Shaping a minibinder against a Bacteroidaceae DnaJ

The starting design was a helical minibinder of 88 residues, with its first and fourth helices resting against a helical stretch of the molecular chaperone DnaJ from Bacteroidaceae. The target sequence may represent just one domain of that protein. All structures and binding effects described here were computed, not measured.

Target: MIREVKMYEAVCDRCGKSSRTKYKTRDFVDICVEVDENWVKIDNLNYCPDCYEYDKETNEYKPKKKLRNDSTGID

Starting design: SRPELRKKLERFAKRLIKVGIRRVKDKDEEALEELEEILEEVESKKMSMHTLLEIIEEVREIMEDFLDDDEKDQLEKLYNKLVEMVNN

This is the structural model for those sequences.
Amino acid sequence: MIREVKMYEAVCDRCGKSSRTKYKTRDFVDICVEVDENWVKIDNLNYCPDCYEYDKETNEYKPKKKLRNDSTGID
Amino acid sequence: SRPELRKKLERFAKRLIKVGIRRVKDKDEEALEELEEILEEVESKKMSMHTLLEIIEEVREIMEDFLDDDEKDQLEKLYNKLVEMVNN
Repeated sequence: MIREVKMYEAVCDRCGKSSRTKYKTRDFVDICVEVDENWVKIDNLNYCPDCYEYDKETNEYKPKKKLRNDSTGID
Repeated sequence: SRPELRKKLERFAKRLIKVGIRRVKDKDEEALEELEEILEEVESKKMSMHTLLEIIEEVREIMEDFLDDDEKDQLEKLYNKLVEMVNN
């Protein structure tokens, strides 16, 4: 017997990367991906390990800035 | 580092409690009240990693009857990984 199963992944809200692991339960994705892959959730958005940094002043994680717009030299 | 691990446990505990609240709401008022009390305690004071692991285990026990077998297995795996991180 073969059946179709629905799976859920986290998608990074900065770079669009998908989590490596997929999960059966939608509302467990956040807690699973943090433990399994070191993602963080900040202000209800998900960030992969390449897209957040530690802020020593606040003692909290924050999203990294977008670098491509900073390199355009508009200033 | 140990401060970053403590914060990881704290975030996990808060998120797990919130999942539990959604699962027991409108089904078990006593379980709901327990989870809301635990959430307030975690949010109001800084706890050791040992205390946070005990809280995570307590929350798992409170919500257990509202999870299917796959969900129970997933939370057990996550808990065991967190314990390993604390002990290493």

The binder's F12, V19, L75, L78 and L82 covered a hydrophobic strip formed by the target's F28, I31, C32 and V35. Salt bridges lined its edges, joining binder R11 and R15 to target E34, binder R23 to target D27, and binder K81 to target D36. Each trial altered the best design so far, called the incumbent.

The first trial, V19A, was predicted to stabilize the complex. In helix 1, valine had leaned on target F28, whereas alanine sat against target D27 and I31. Binder L67 now reached F28 and binder D68 formed a salt bridge with target K24, though binder R11 lost its packing on target Y61. The smaller side chain may have let the binder settle differently around F28. This design became the incumbent.

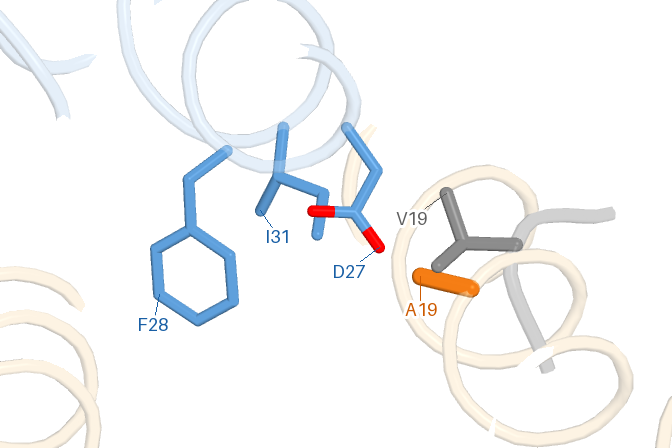
V19A beside target D27, F28 and I31, with the old side chain in gray, the new one in orange and target residues in blue. Only one of the repeated predictions is pictured each time, with dashes for its possible hydrogen bonds; the text counts only contacts that most of the models share.

Next came E29K, which was expected to make little difference. Neither glutamate nor lysine at this helix 2 position held a steady contact with the target, which probably explains why reversing the charge mattered so little. The incumbent stayed.

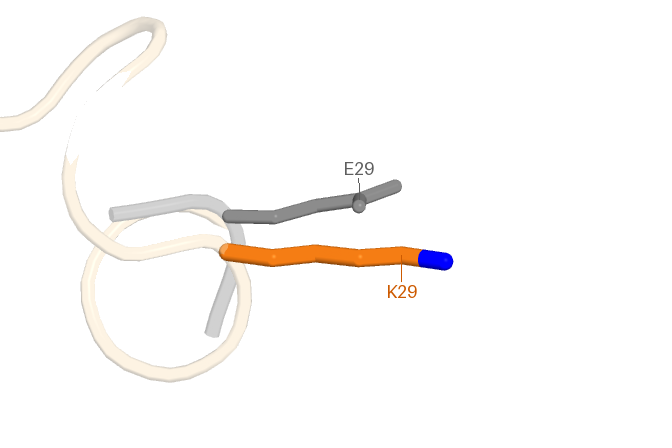
E29K, with no target residue near enough to be drawn.

The pair L16Y/D68M was expected to hurt. Tyrosine in helix 1 packed on target I31, as leucine had, but methionine at loop position 68 gave up the salt bridge to target K24 and found no steady partner. Losing that charge pair is a plausible cost, although the bulkier tyrosine could also have contributed. Neither change was kept.

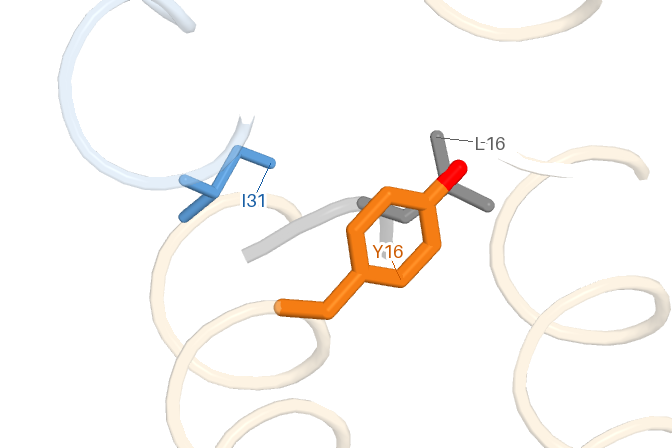
L16Y next to target I31.

Trial 4 combined E4R/D70L and was predicted to stabilize the complex. Near the start of helix 1, glutamate had packed on and hydrogen-bonded to target Y61, while arginine lay against target Y54 instead. In helix 4, D70 had formed a salt bridge with target K24, and its leucine replacement only grazed target M7. Binder D68 added packing on K24, and binder K8 reached target V35.

Arginine's long chain and flat charged end suit an aromatic neighbor, and D68 may have made a second acid near K24 dispensable. The benefit cannot be assigned to either change alone. Both joined V19A in the incumbent.

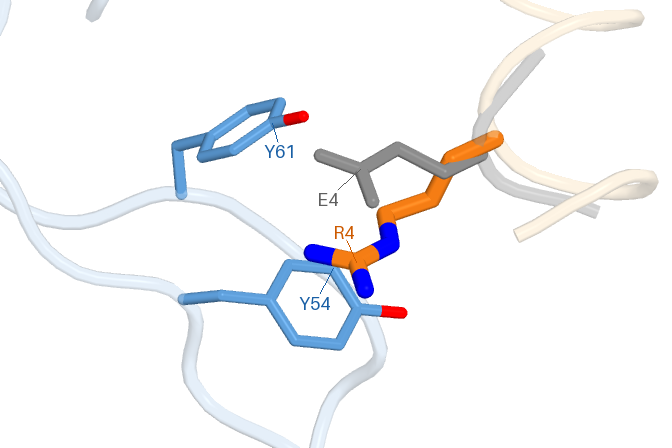
E4R with target Y54 and Y61.

With R15Y/E71F, the prediction was a strongly destabilized complex. Tyrosine at 15, in helix 1, preserved the packing on target I31 but could not replace arginine's salt bridge to target E34. Phenylalanine at 71, in helix 4, touched target T25 as well as the F28 that glutamate had contacted. Elsewhere, binder F12 lost target V35 and binder R23 lost F28. The two rings may have disturbed the surrounding fit, and the pair was dropped.

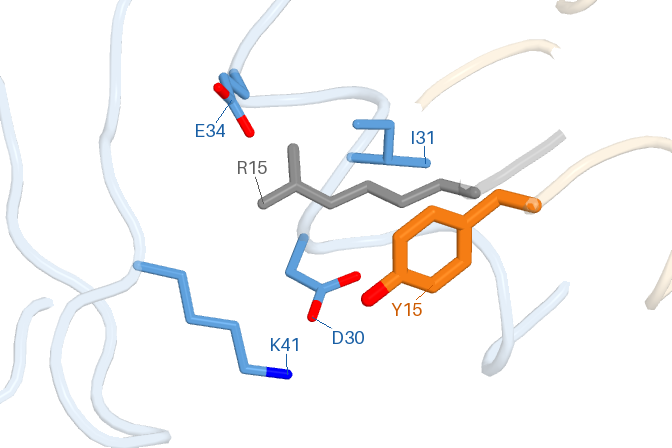
R15Y among target D30, I31, E34 and K41.

R2S/K7L, both early in helix 1, was expected to hurt. Position 2 had no steady target contact before or after, and leucine at 7 lost only the lysine's faint touch on target N59. Such small contact differences do not explain the result. The incumbent was unchanged.

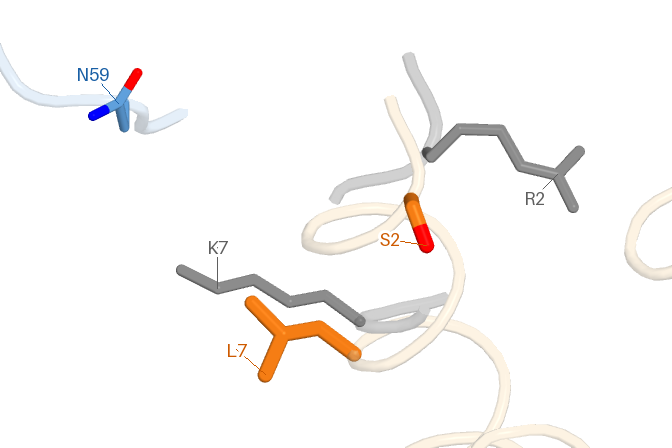
K7L and R2S, shown with target N59.

Trial 7 introduced A19L/R23V, which was predicted to destabilize the complex severely. Leucine kept alanine's contact with target D27 and added F28. One turn along helix 1, however, valine lost everything arginine had supplied: a hydrogen bond to target T25, a salt bridge to D27 and packing on F28. Binder L67 also came away from F28. Losing the arginine probably mattered, and crowding at 19 would fit alanine's earlier advantage over valine, but the two effects were not separated. Both changes were discarded.

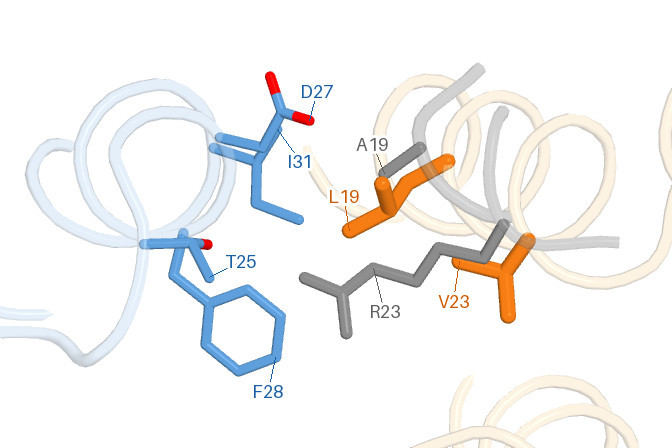
A19L and R23V with target T25, D27, F28 and I31.

R11S/L75V was expected to hurt badly. In the incumbent, R11 in helix 1 formed a salt bridge with target E34, and L75 in helix 4 rested on target F28. The variant could not be placed on the target with confidence, so its contacts are unknown. Serine lacks arginine's charge and valine lacks leucine's reach, and either loss might have been responsible. The incumbent stood.

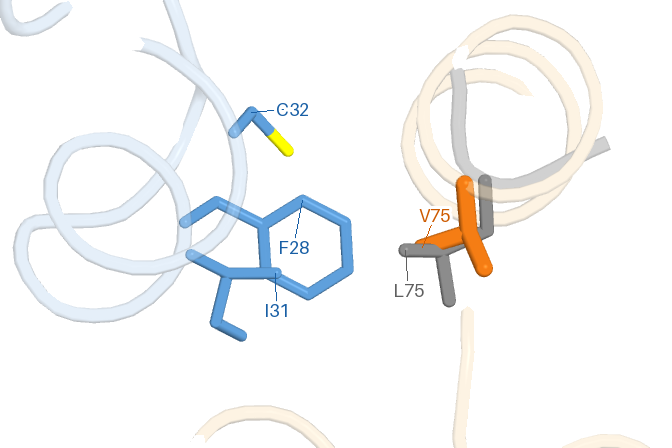
L75V near target F28, I31 and C32, with the variant overlaid on the earlier design's pose.

On its own, E71N was predicted to destabilize the complex greatly. Glutamate had simply packed on target F28, while asparagine also packed against and hydrogen-bonded to target T25 and D27. Yet binder R22 lost its salt bridge to D27, binder R23 lost its hydrogen bond to T25, and binder A19 lost contact with D27. The asparagine seems to have gained partners at the expense of helix 1, a reminder that one residue can look better connected while the interface as a whole suffers. Glutamate was retained.

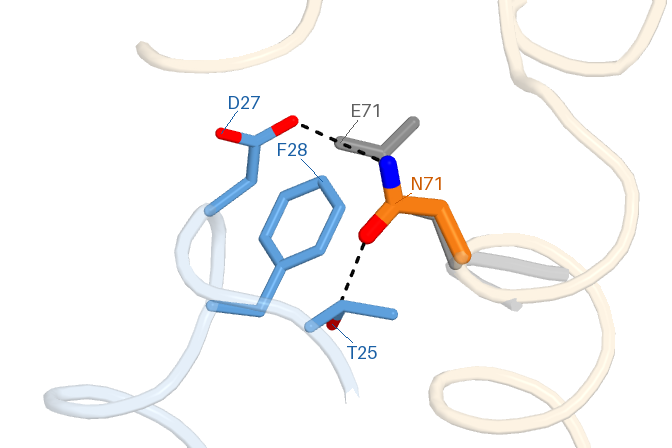
E71N beside target T25, D27 and F28, with the old binder overlaid on the new pose.

For K8E/E71H, the expectation was that it would hurt considerably. Lysine at 8, in helix 1, had packed on target E34 and V35, and glutamate at 71 on target F28. No reliable bound arrangement emerged for the variant. An acid at 8 could repel E34, and histidine might disturb the site around 71 as other replacements appeared to, but both explanations are tentative. The pair was set aside.

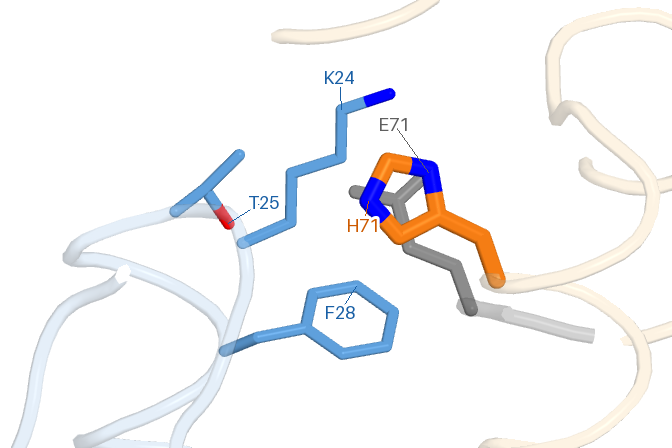
E71H near target K24, T25 and F28, with the variant superimposed on the earlier design's pose.

Trial 11, P3A, was predicted to destabilize the complex markedly. Neither residue made steady contact with the target, although the distant salt bridge between binder K77 and target D36 disappeared. Proline restricts the backbone and may help set the beginning of helix 1, but the contacts offer no clear account of so large an effect. Proline stayed.

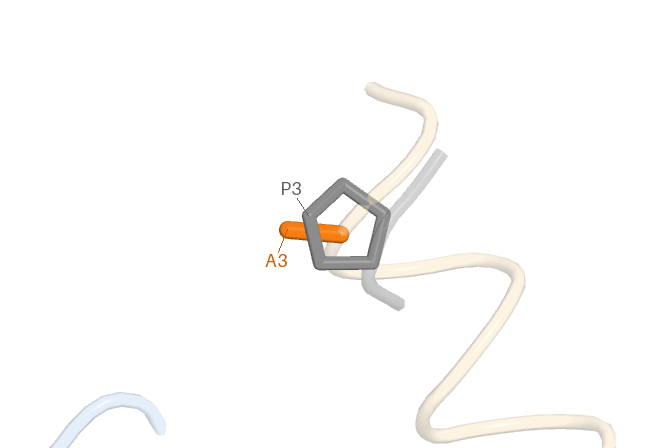
P3A, with no target residue within drawing range.

The combination R4Y/L82W was expected to hurt a great deal. Tyrosine at 4 packed on target Y61 in place of arginine's partner, Y54. Tryptophan, late in helix 4, remained on target V35 as leucine had. Meanwhile, binder K8 lost V35 and binder K77 lost its salt bridge to target D36. The large indole may have crowded this end of the strip, or the switch at 4 may have shifted helix 1. Neither change was carried forward.

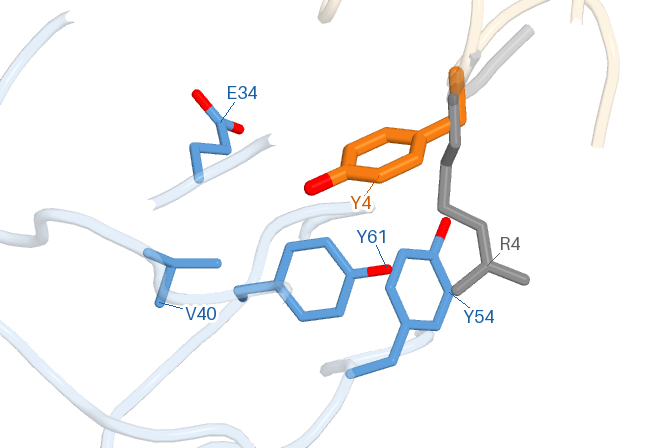
R4Y with target E34, V40, Y54 and Y61.

R15Y/L75Y was predicted to leave the complex much less stable. Tyrosine at 15 packed on target D27 and I31 and hydrogen-bonded to the D27 backbone, but the salt bridge to target E34 was again gone. Tyrosine at 75 still contacted target F28, while binder R23 and E71 both lost that ring. The missing charge pair was common to both R15Y designs, and extra bulk at 75 may have displaced its neighbors. The incumbent held.

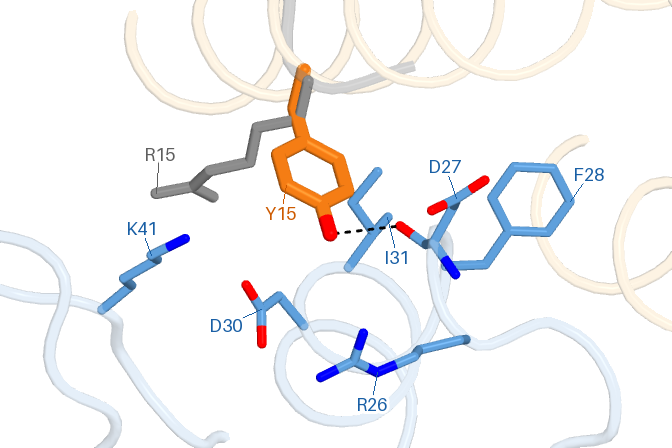
R15Y amid target R26, D27, F28, D30, I31 and K41, with the old binder laid over the new pose.

In trial 14, F12V/D68E was expected to hurt substantially. Phenylalanine in helix 1 had covered target I31 and V35, which the shorter valine only brushed. Glutamate at 68 preserved the negative charge but lost aspartate's packing and salt bridge with target K24, suggesting that side-chain geometry matters in this loop. With hydrophobic cover and a charge pair lost together, neither change can take all the blame. Both were rejected.

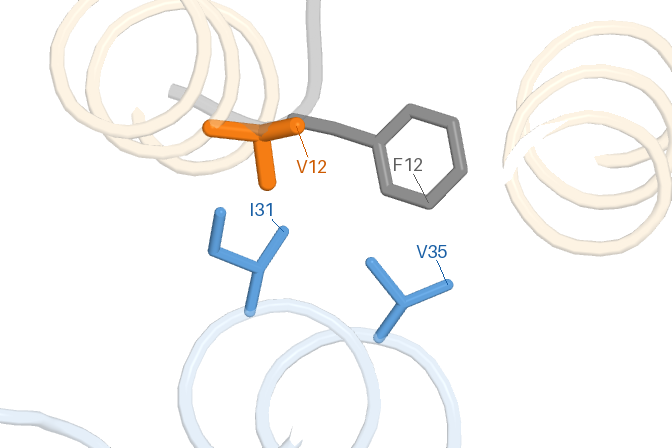
F12V opposite target I31 and V35.

K81M was predicted to leave stability about the same. Lysine in helix 4 had hydrogen-bonded to the backbone of target V35 and D36, whereas methionine made only glancing contact with them. Those bonds may be worth little at the interface edge, where water can substitute for them. The incumbent kept its lysine.

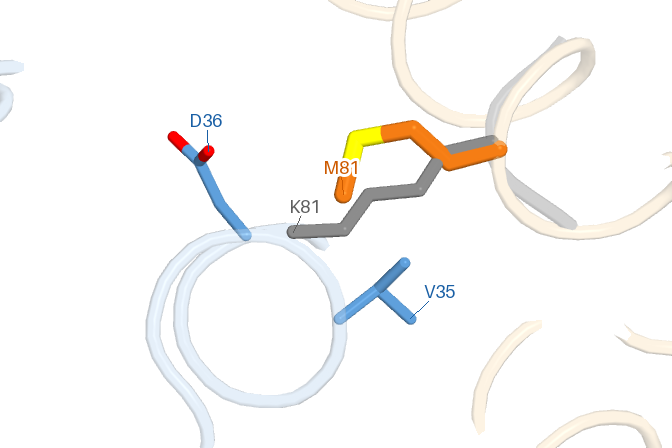
K81M alongside target V35 and D36.

R4Y/K8R was expected to hurt severely. It replaced the arginine lying on target Y54 and the lysine lying across target E34 and V35, and the resulting design had no trustworthy placement on the target. Position 8 kept its positive charge, though arginine's broader tip might fit poorly there. Since R4Y had also appeared in an earlier unfavorable pair, it could equally be the cause. The incumbent remained.

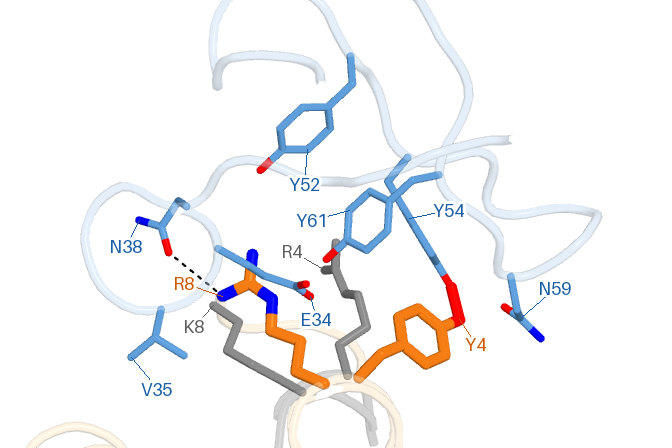
K8R and R4Y with target E34, V35, N38, Y52, Y54, N59 and Y61.

The best design overall came from trial 4 and carried E4R/V19A/D70L. It was predicted to form a more stable complex than the starting design, with a confidently modelled interface.

Final design: SRPRLRKKLERFAKRLIKAGIRRVKDKDEEALEELEEILEEVESKKMSMHTLLEIIEEVREIMEDFLDDLEKDQLEKLYNKLVEMVNN

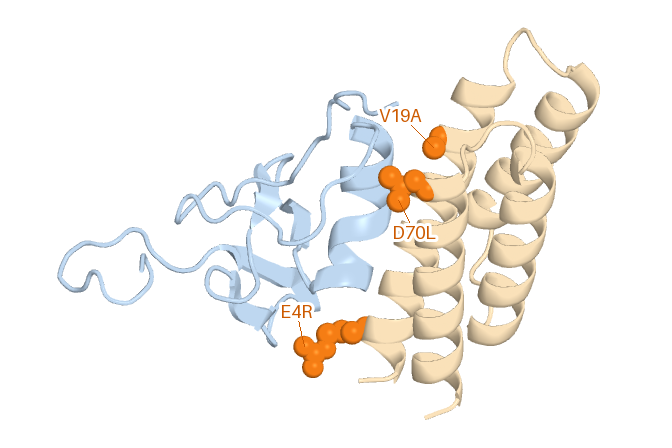
The whole final complex, with the target in pale blue, the binder in pale orange and the side chains that differ from the start as orange spheres.

For this target, the predictions favor close hydrophobic cover of its F28, I31, C32 and V35. On the binder, that meant phenylalanine at 12, leucines at 67, 75, 78 and 82, and a small alanine at 19. Around this core, they favor positive side chains facing the target's acids: binder R11 and R15 at E34, R22 and R23 at D27, and K77 at D36. Binder D68 supplied the opposite charge for target K24, binder K8 lay across target E34 and V35, and binder R4 rested on target Y54. Much of this evidence comes from paired changes or from contacts never directly varied, so individual contributions remain uncertain.

The clearest things to avoid are asparagine in place of binder E71 and alanine in place of P3, each strongly disfavored alone. The predictions also argue against designs that remove the salt bridges at binder 11, 15, 23 or 68, shrink the side chains at 12 or 75, or add aromatic bulk at 4, 15, 16, 71, 75 or 82. Positions 29 and 81 tolerated the replacements tried, making them the most plausible places for variation.